Client: The target is a HicB family protein from Streptomyces: MITYKATAERRGPFWVVRVDGLPEGEQNTTQGLTWTEAHENARDLVSLVLGIDDDPAAYAVELLLAEASGRTTPTH

The starting nanobody, numbered sequentially, is: EVQLVESGGGLVQAGGSLRLSCAASGSDLSNSTRGWYRQAPGKQRVVVASIYISGRALYSNSVKGRFTISRDNAKNTVYLQMNSLKPEDTAVYYCWLLNDIFDLYWGQGTQVTVSS

Consultant: All structures and outcomes here are computed predictions, not measurements.

Client: What does Y52R+S54G+D103H do to the nanobody's binding?

Consultant: It is predicted to impair binding. In the starting binder, Y52 in CDR2 hydrogen-bonds to target T30 and rests against helix residues L45 and L48, while S54 only grazes target L48. In CDR3, D103 forms a salt bridge with target R11. The variant cannot be placed reliably, so its contacts are unknown. Losing either the aromatic ring or the negative charge could matter.

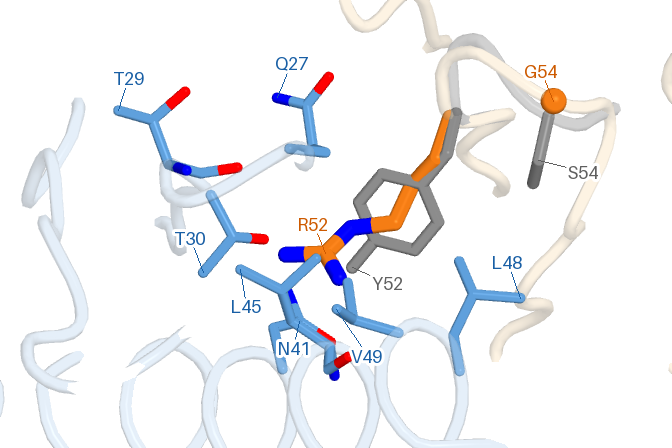
Y52R and S54G are overlaid on the earlier pose near target T30, L45 and L48, with old side chains gray, new ones orange and target residues blue. In every panel, a dashed line is a polar contact in that particular model; the discussion ignores those that don't recur across predictions.

Client: Might F102S+L104G be expected to bind more poorly?

Consultant: Yes, poorer binding is expected. In CDR3, F102 lies against target E9, V16, V17, R18 and T29, and L104 meets target F14. No dependable pose emerges, but serine and glycine probably leave too little nonpolar surface to cover these strands.

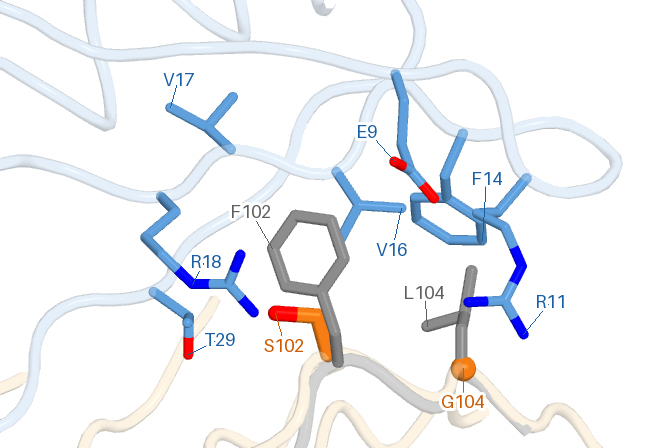
F102S and L104G are overlaid on the earlier pose near target F14, V16, R18 and T29.

Client: Y52N: keep or toss?

Consultant: Toss; predicted binding worsens, and the binder's placement becomes uncertain. Asparagine can hydrogen-bond, but presumably cannot reach target T30 while also covering L45 and L48 as tyrosine does.

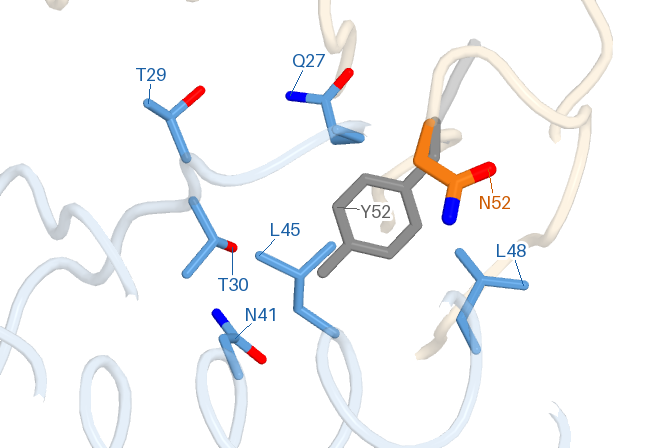
Y52N is overlaid on the earlier pose near target T30, L45 and L48.

Client: Is T33N+I53L a better binder than the starting design?

Consultant: Yes, it is predicted to be better, and it becomes the current lead. In CDR1, T33 hydrogen-bonds only to target Q27, whereas N33 bonds to Q27, T29 and Q31, including the T29 backbone. In CDR2, L53 has less contact with target Q27 than isoleucine has, and S50 loses its bond to target Q31. The amide's wider network plausibly outweighs those losses, though neither replacement is tested alone.

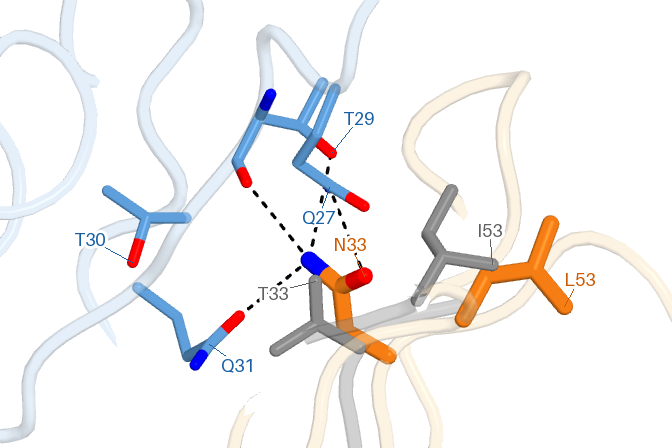
T33N and I53L are shown with target Q27, T29 and Q31.

Client: What is the expected outcome of N33D relative to the current lead?

Consultant: Binding is likely to be greatly impaired, with no trustworthy pose. Aspartate has nearly the same shape but lacks the amide's hydrogen-bond donor and adds a charge. That suggests target Q27, T29 and Q31 need a neutral partner that both donates and accepts.

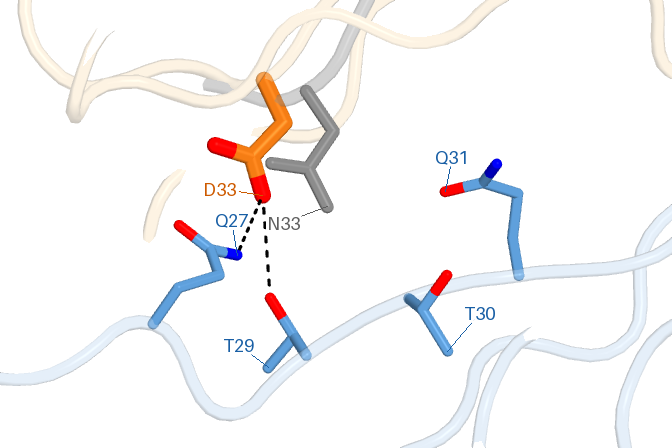
N33D is shown with target Q27, T29 and Q31.

Client: Explain what F102L does to binding.

Consultant: It greatly enhances predicted binding and joins the current lead. L102 keeps the backbone hydrogen bond to target R11 and the packing against V16, R18 and T29, giving up V17. Nearby, binder D100 gains a backbone hydrogen bond with target R18, and binder L98 meets target T30. A smaller hydrophobic side chain may let CDR3 settle better against the strands.

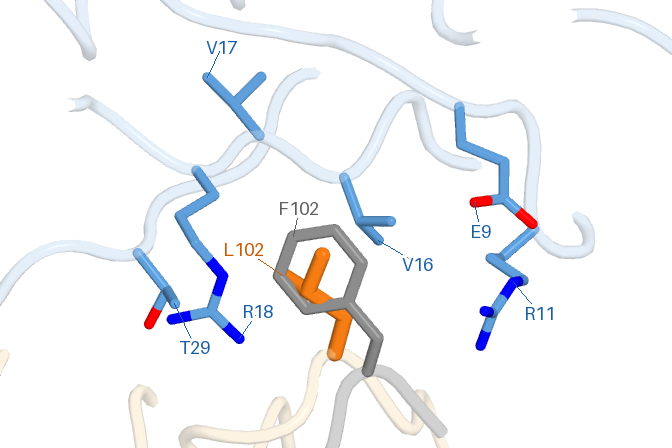
F102L is shown with target R11, V16, R18 and T29.

Client: Might R56F+L104P bind more poorly?

Consultant: Yes, much poorer binding is expected. In CDR2, F56 gives up arginine's salt bridge to target D44, keeps L48 and adds V49. P104 touches target R11 and F14 as leucine does, but the binder's framework residues Y37 and R45 lose target P13. The missing charge or a proline constraint on CDR3 could be responsible.

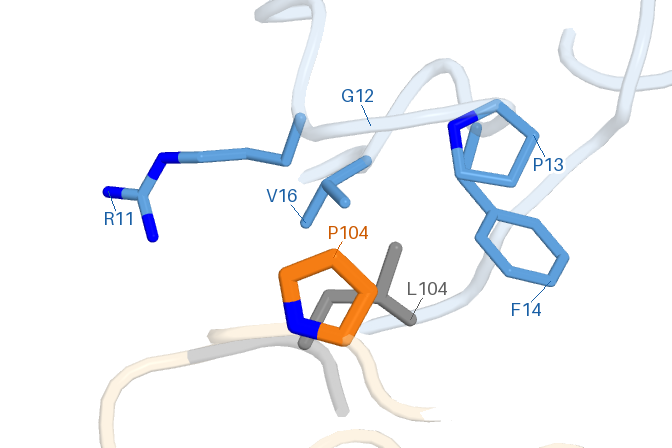
L104P is shown with target R11, P13 and F14.

Client: R34M+L58I+L104P: keep or toss?

Consultant: Toss; modelled binding worsens sharply. Position 34 in CDR1 has no consistent target contact with either residue. In CDR2, I58 retains target D44, while P104 retains target R11 and F14. Only binder L98's contact with target T30 disappears, so the contacts explain little. L104P is shared with the previous variant, which casts suspicion on proline without isolating it.

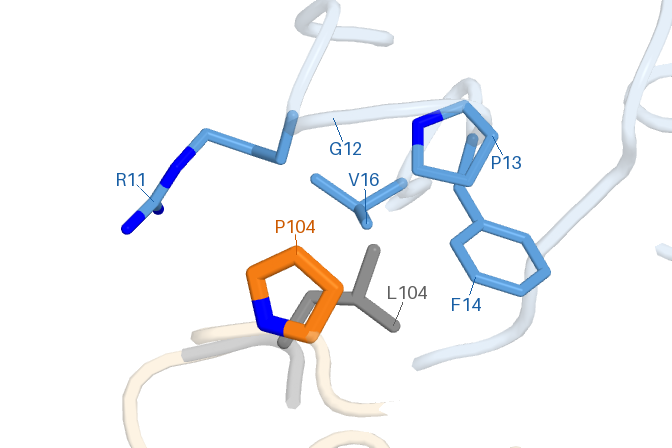
L104P is shown with target R11, F14 and V16.

Client: Is L53P+R56F+L58I better than the current lead?

Consultant: Yes, it is predicted to bind better, and all three CDR2 replacements carry forward. P53 sits against target Q27, which leucine only brushes. F56 keeps target L48 but loses the D44 salt bridge, and I58 also loses steady contact with target D44. Proline may favor a useful loop shape, though the credit cannot be divided. Since R56F and L58I are tolerated here, L104P looks more responsible for the previous two setbacks.

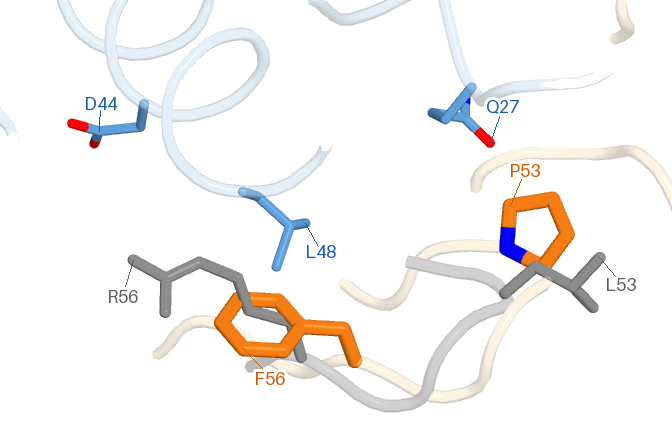
R56F and L53P are shown with target Q27, D44 and L48.

Client: Report the expected outcome of Y52T.

Consultant: Binding is likely to be far weaker than the current lead's. There, Y52 fits against target Q27, T30, L45 and L48 and hydrogen-bonds to T30. The variant has no reliable placement. Threonine keeps a hydroxyl but is probably too short to span strand and helix.

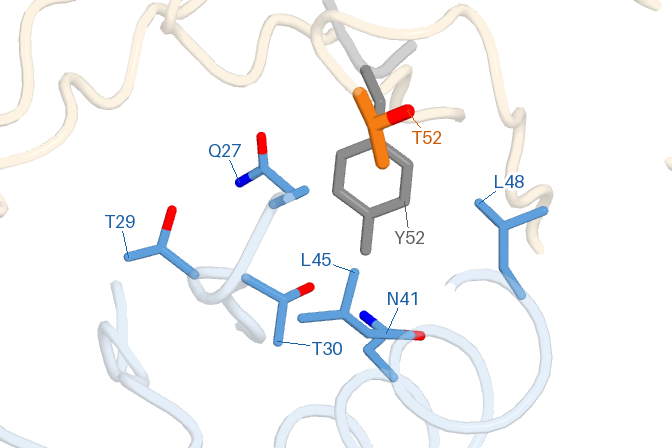
Y52T is shown with target Q27, T30, L45 and L48.

Client: What does S50K+D103E+L104Q do?

Consultant: It severely impairs predicted binding and leaves the pose unresolved. S50 in CDR2 only skims target Q31, and lysine may crowd that spot. E103 keeps the charge that pairs with target R11 but changes its reach, while Q104 puts a polar group where leucine meets target R11 and F14. Any of these could contribute.

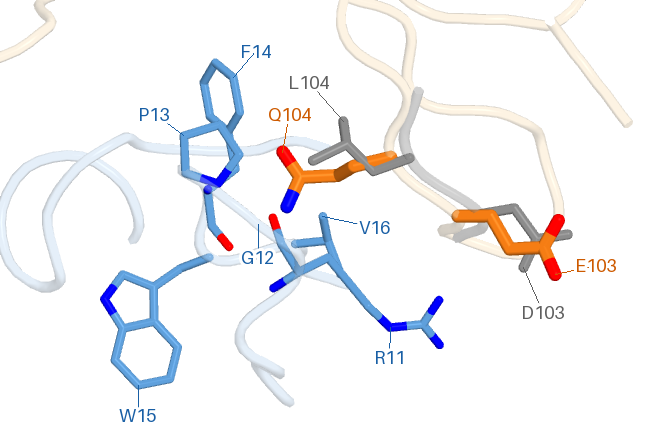
L104Q and D103E are overlaid on the earlier pose near target R11 and F14.

Client: Might Y52R+L102G+L104F bind more poorly?

Consultant: Yes, far poorer binding is expected, and the new contacts cannot be assigned. Arginine brings charge to where Y52 meets the target's leucines, glycine removes the side chain covering target V16 and T29, and F104 adds bulk beside target F14. The first two echo earlier losses, so this says little about phenylalanine at 104.

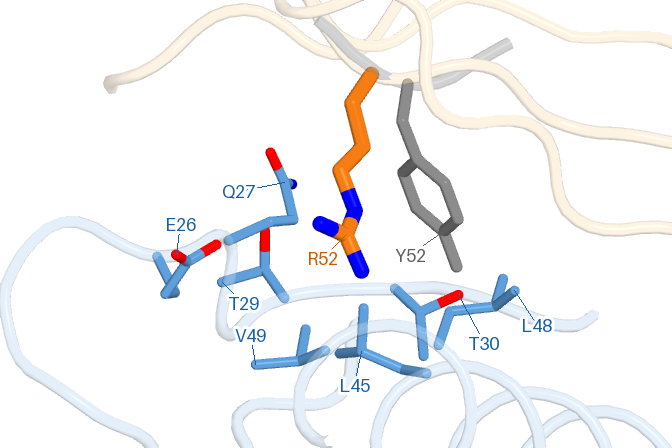
Y52R is shown with target Q27, T30, L45 and L48.

Client: Y52S: keep or toss?

Consultant: Toss; computed binding falls steeply, with no convincing pose. Like threonine, serine offers a hydroxyl without the ring. The likely lesson is that the ring both covers target L45 and L48 and positions the hydroxyl for target T30.

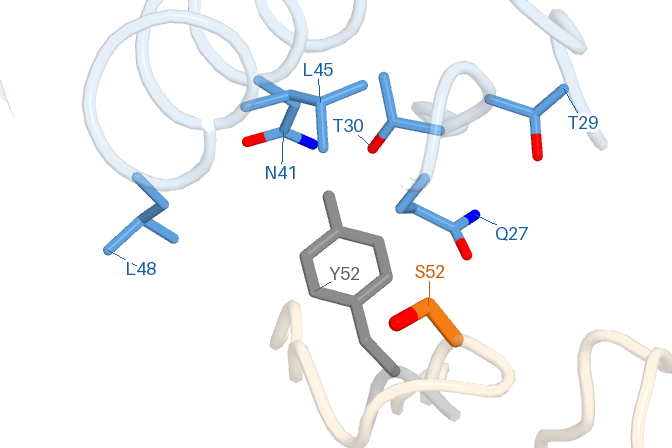
Y52S is shown with target T30, L45 and L48.

Client: Is P53I+D103T a better binder than the current lead?

Consultant: No, it is predicted to be poorer. I53 makes a backbone hydrogen bond with target Q27 in place of proline's packing. T103 loses the salt bridge to target R11 and finds no lasting contact. The lost charge pair is a plausible cause, although removing proline may also cost something.

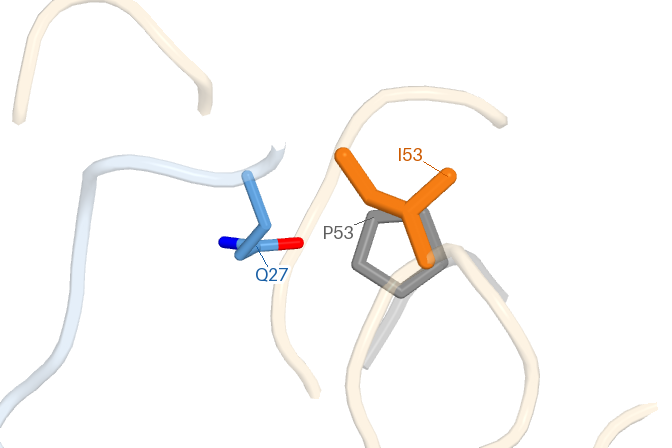
P53I is shown with target Q27.

Client: What is the expected outcome of Y52T+P53A+D100W?

Consultant: Binding is likely to be heavily impaired, and the placement is uncertain. Y52T alone already causes a large predicted loss. That obscures any effect of trimming P53 beside target Q27, or of adding tryptophan where CDR3's D100 makes a backbone hydrogen bond with target R18.

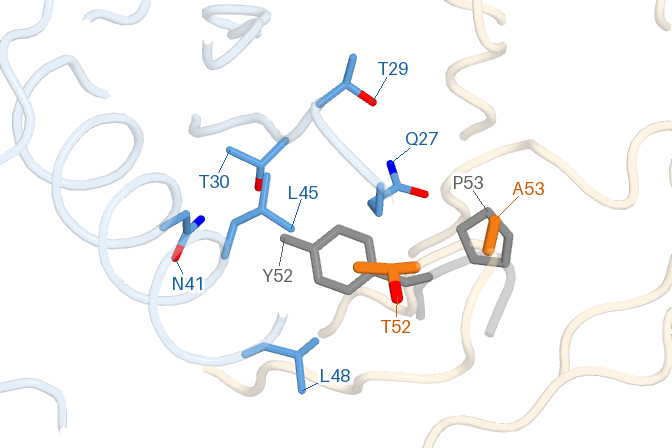
Y52T and P53A are shown with target Q27, T30, L45 and L48.

Client: Explain what N33Q+L102Y does to binding.

Consultant: It strongly impairs predicted binding. Of asparagine's network with target Q27, T29 and Q31, Q33 keeps only the T29 backbone bond, suggesting the longer amide is misplaced. Y102 gains a hydrogen bond to target R18 but loses V16, and binder D100 loses its own bond to R18. Both side chains may be too large for their sites.

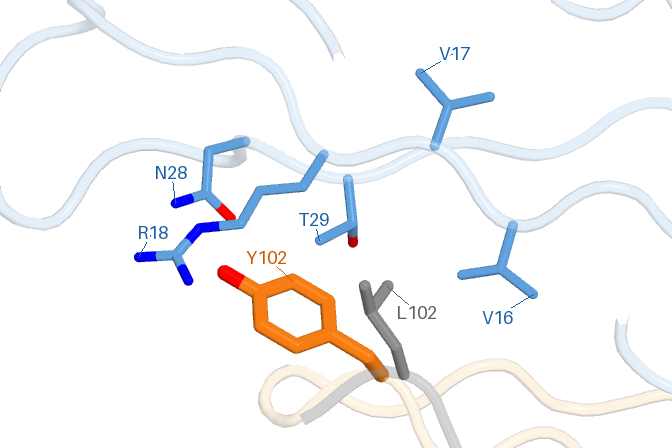
L102Y is shown with target V16, R18 and T29.

Client: Which design is best overall?

Consultant: The one carrying T33N+I53P+R56F+L58I+F102L. It is predicted to bind far better than the start, with a confidently modelled interface: EVQLVESGGGLVQAGGSLRLSCAASGSDLSNSNRGWYRQAPGKQRVVVASIYPSGFAIYSNSVKGRFTISRDNAKNTVYLQMNSLKPEDTAVYYCWLLNDILDLYWGQGTQVTVSS

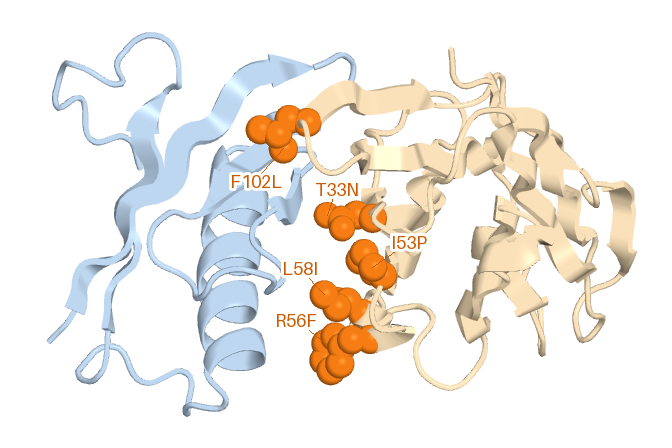
The final complex shows the target in pale blue and the binder in pale orange, with side chains that differ from the start as orange spheres.

Client: What does this target want from a binder?

Consultant: The predictions favor a short, neutral amide at binder position 33 for target Q27, T29 and Q31, and tyrosine at 52 to span target T30, L45 and L48. In CDR3, they favor a medium hydrophobic side chain, leucine, at 102 against target V16 and T29. With evidence only from combined replacements, they also favor aspartate at 103 for target R11, leucine at 104 for target F14, and proline at 53 beside target Q27. Binder Y37, W96 and W106 add aromatic packing around target P13 and F14, though no variant tests them.

The predictions argue against aspartate at 33 and small polar residues at 52. Less directly, they disfavor glutamine at 33, arginine at 52, tiny side chains or tyrosine at 102, loss of the charge at 103, and proline at 104.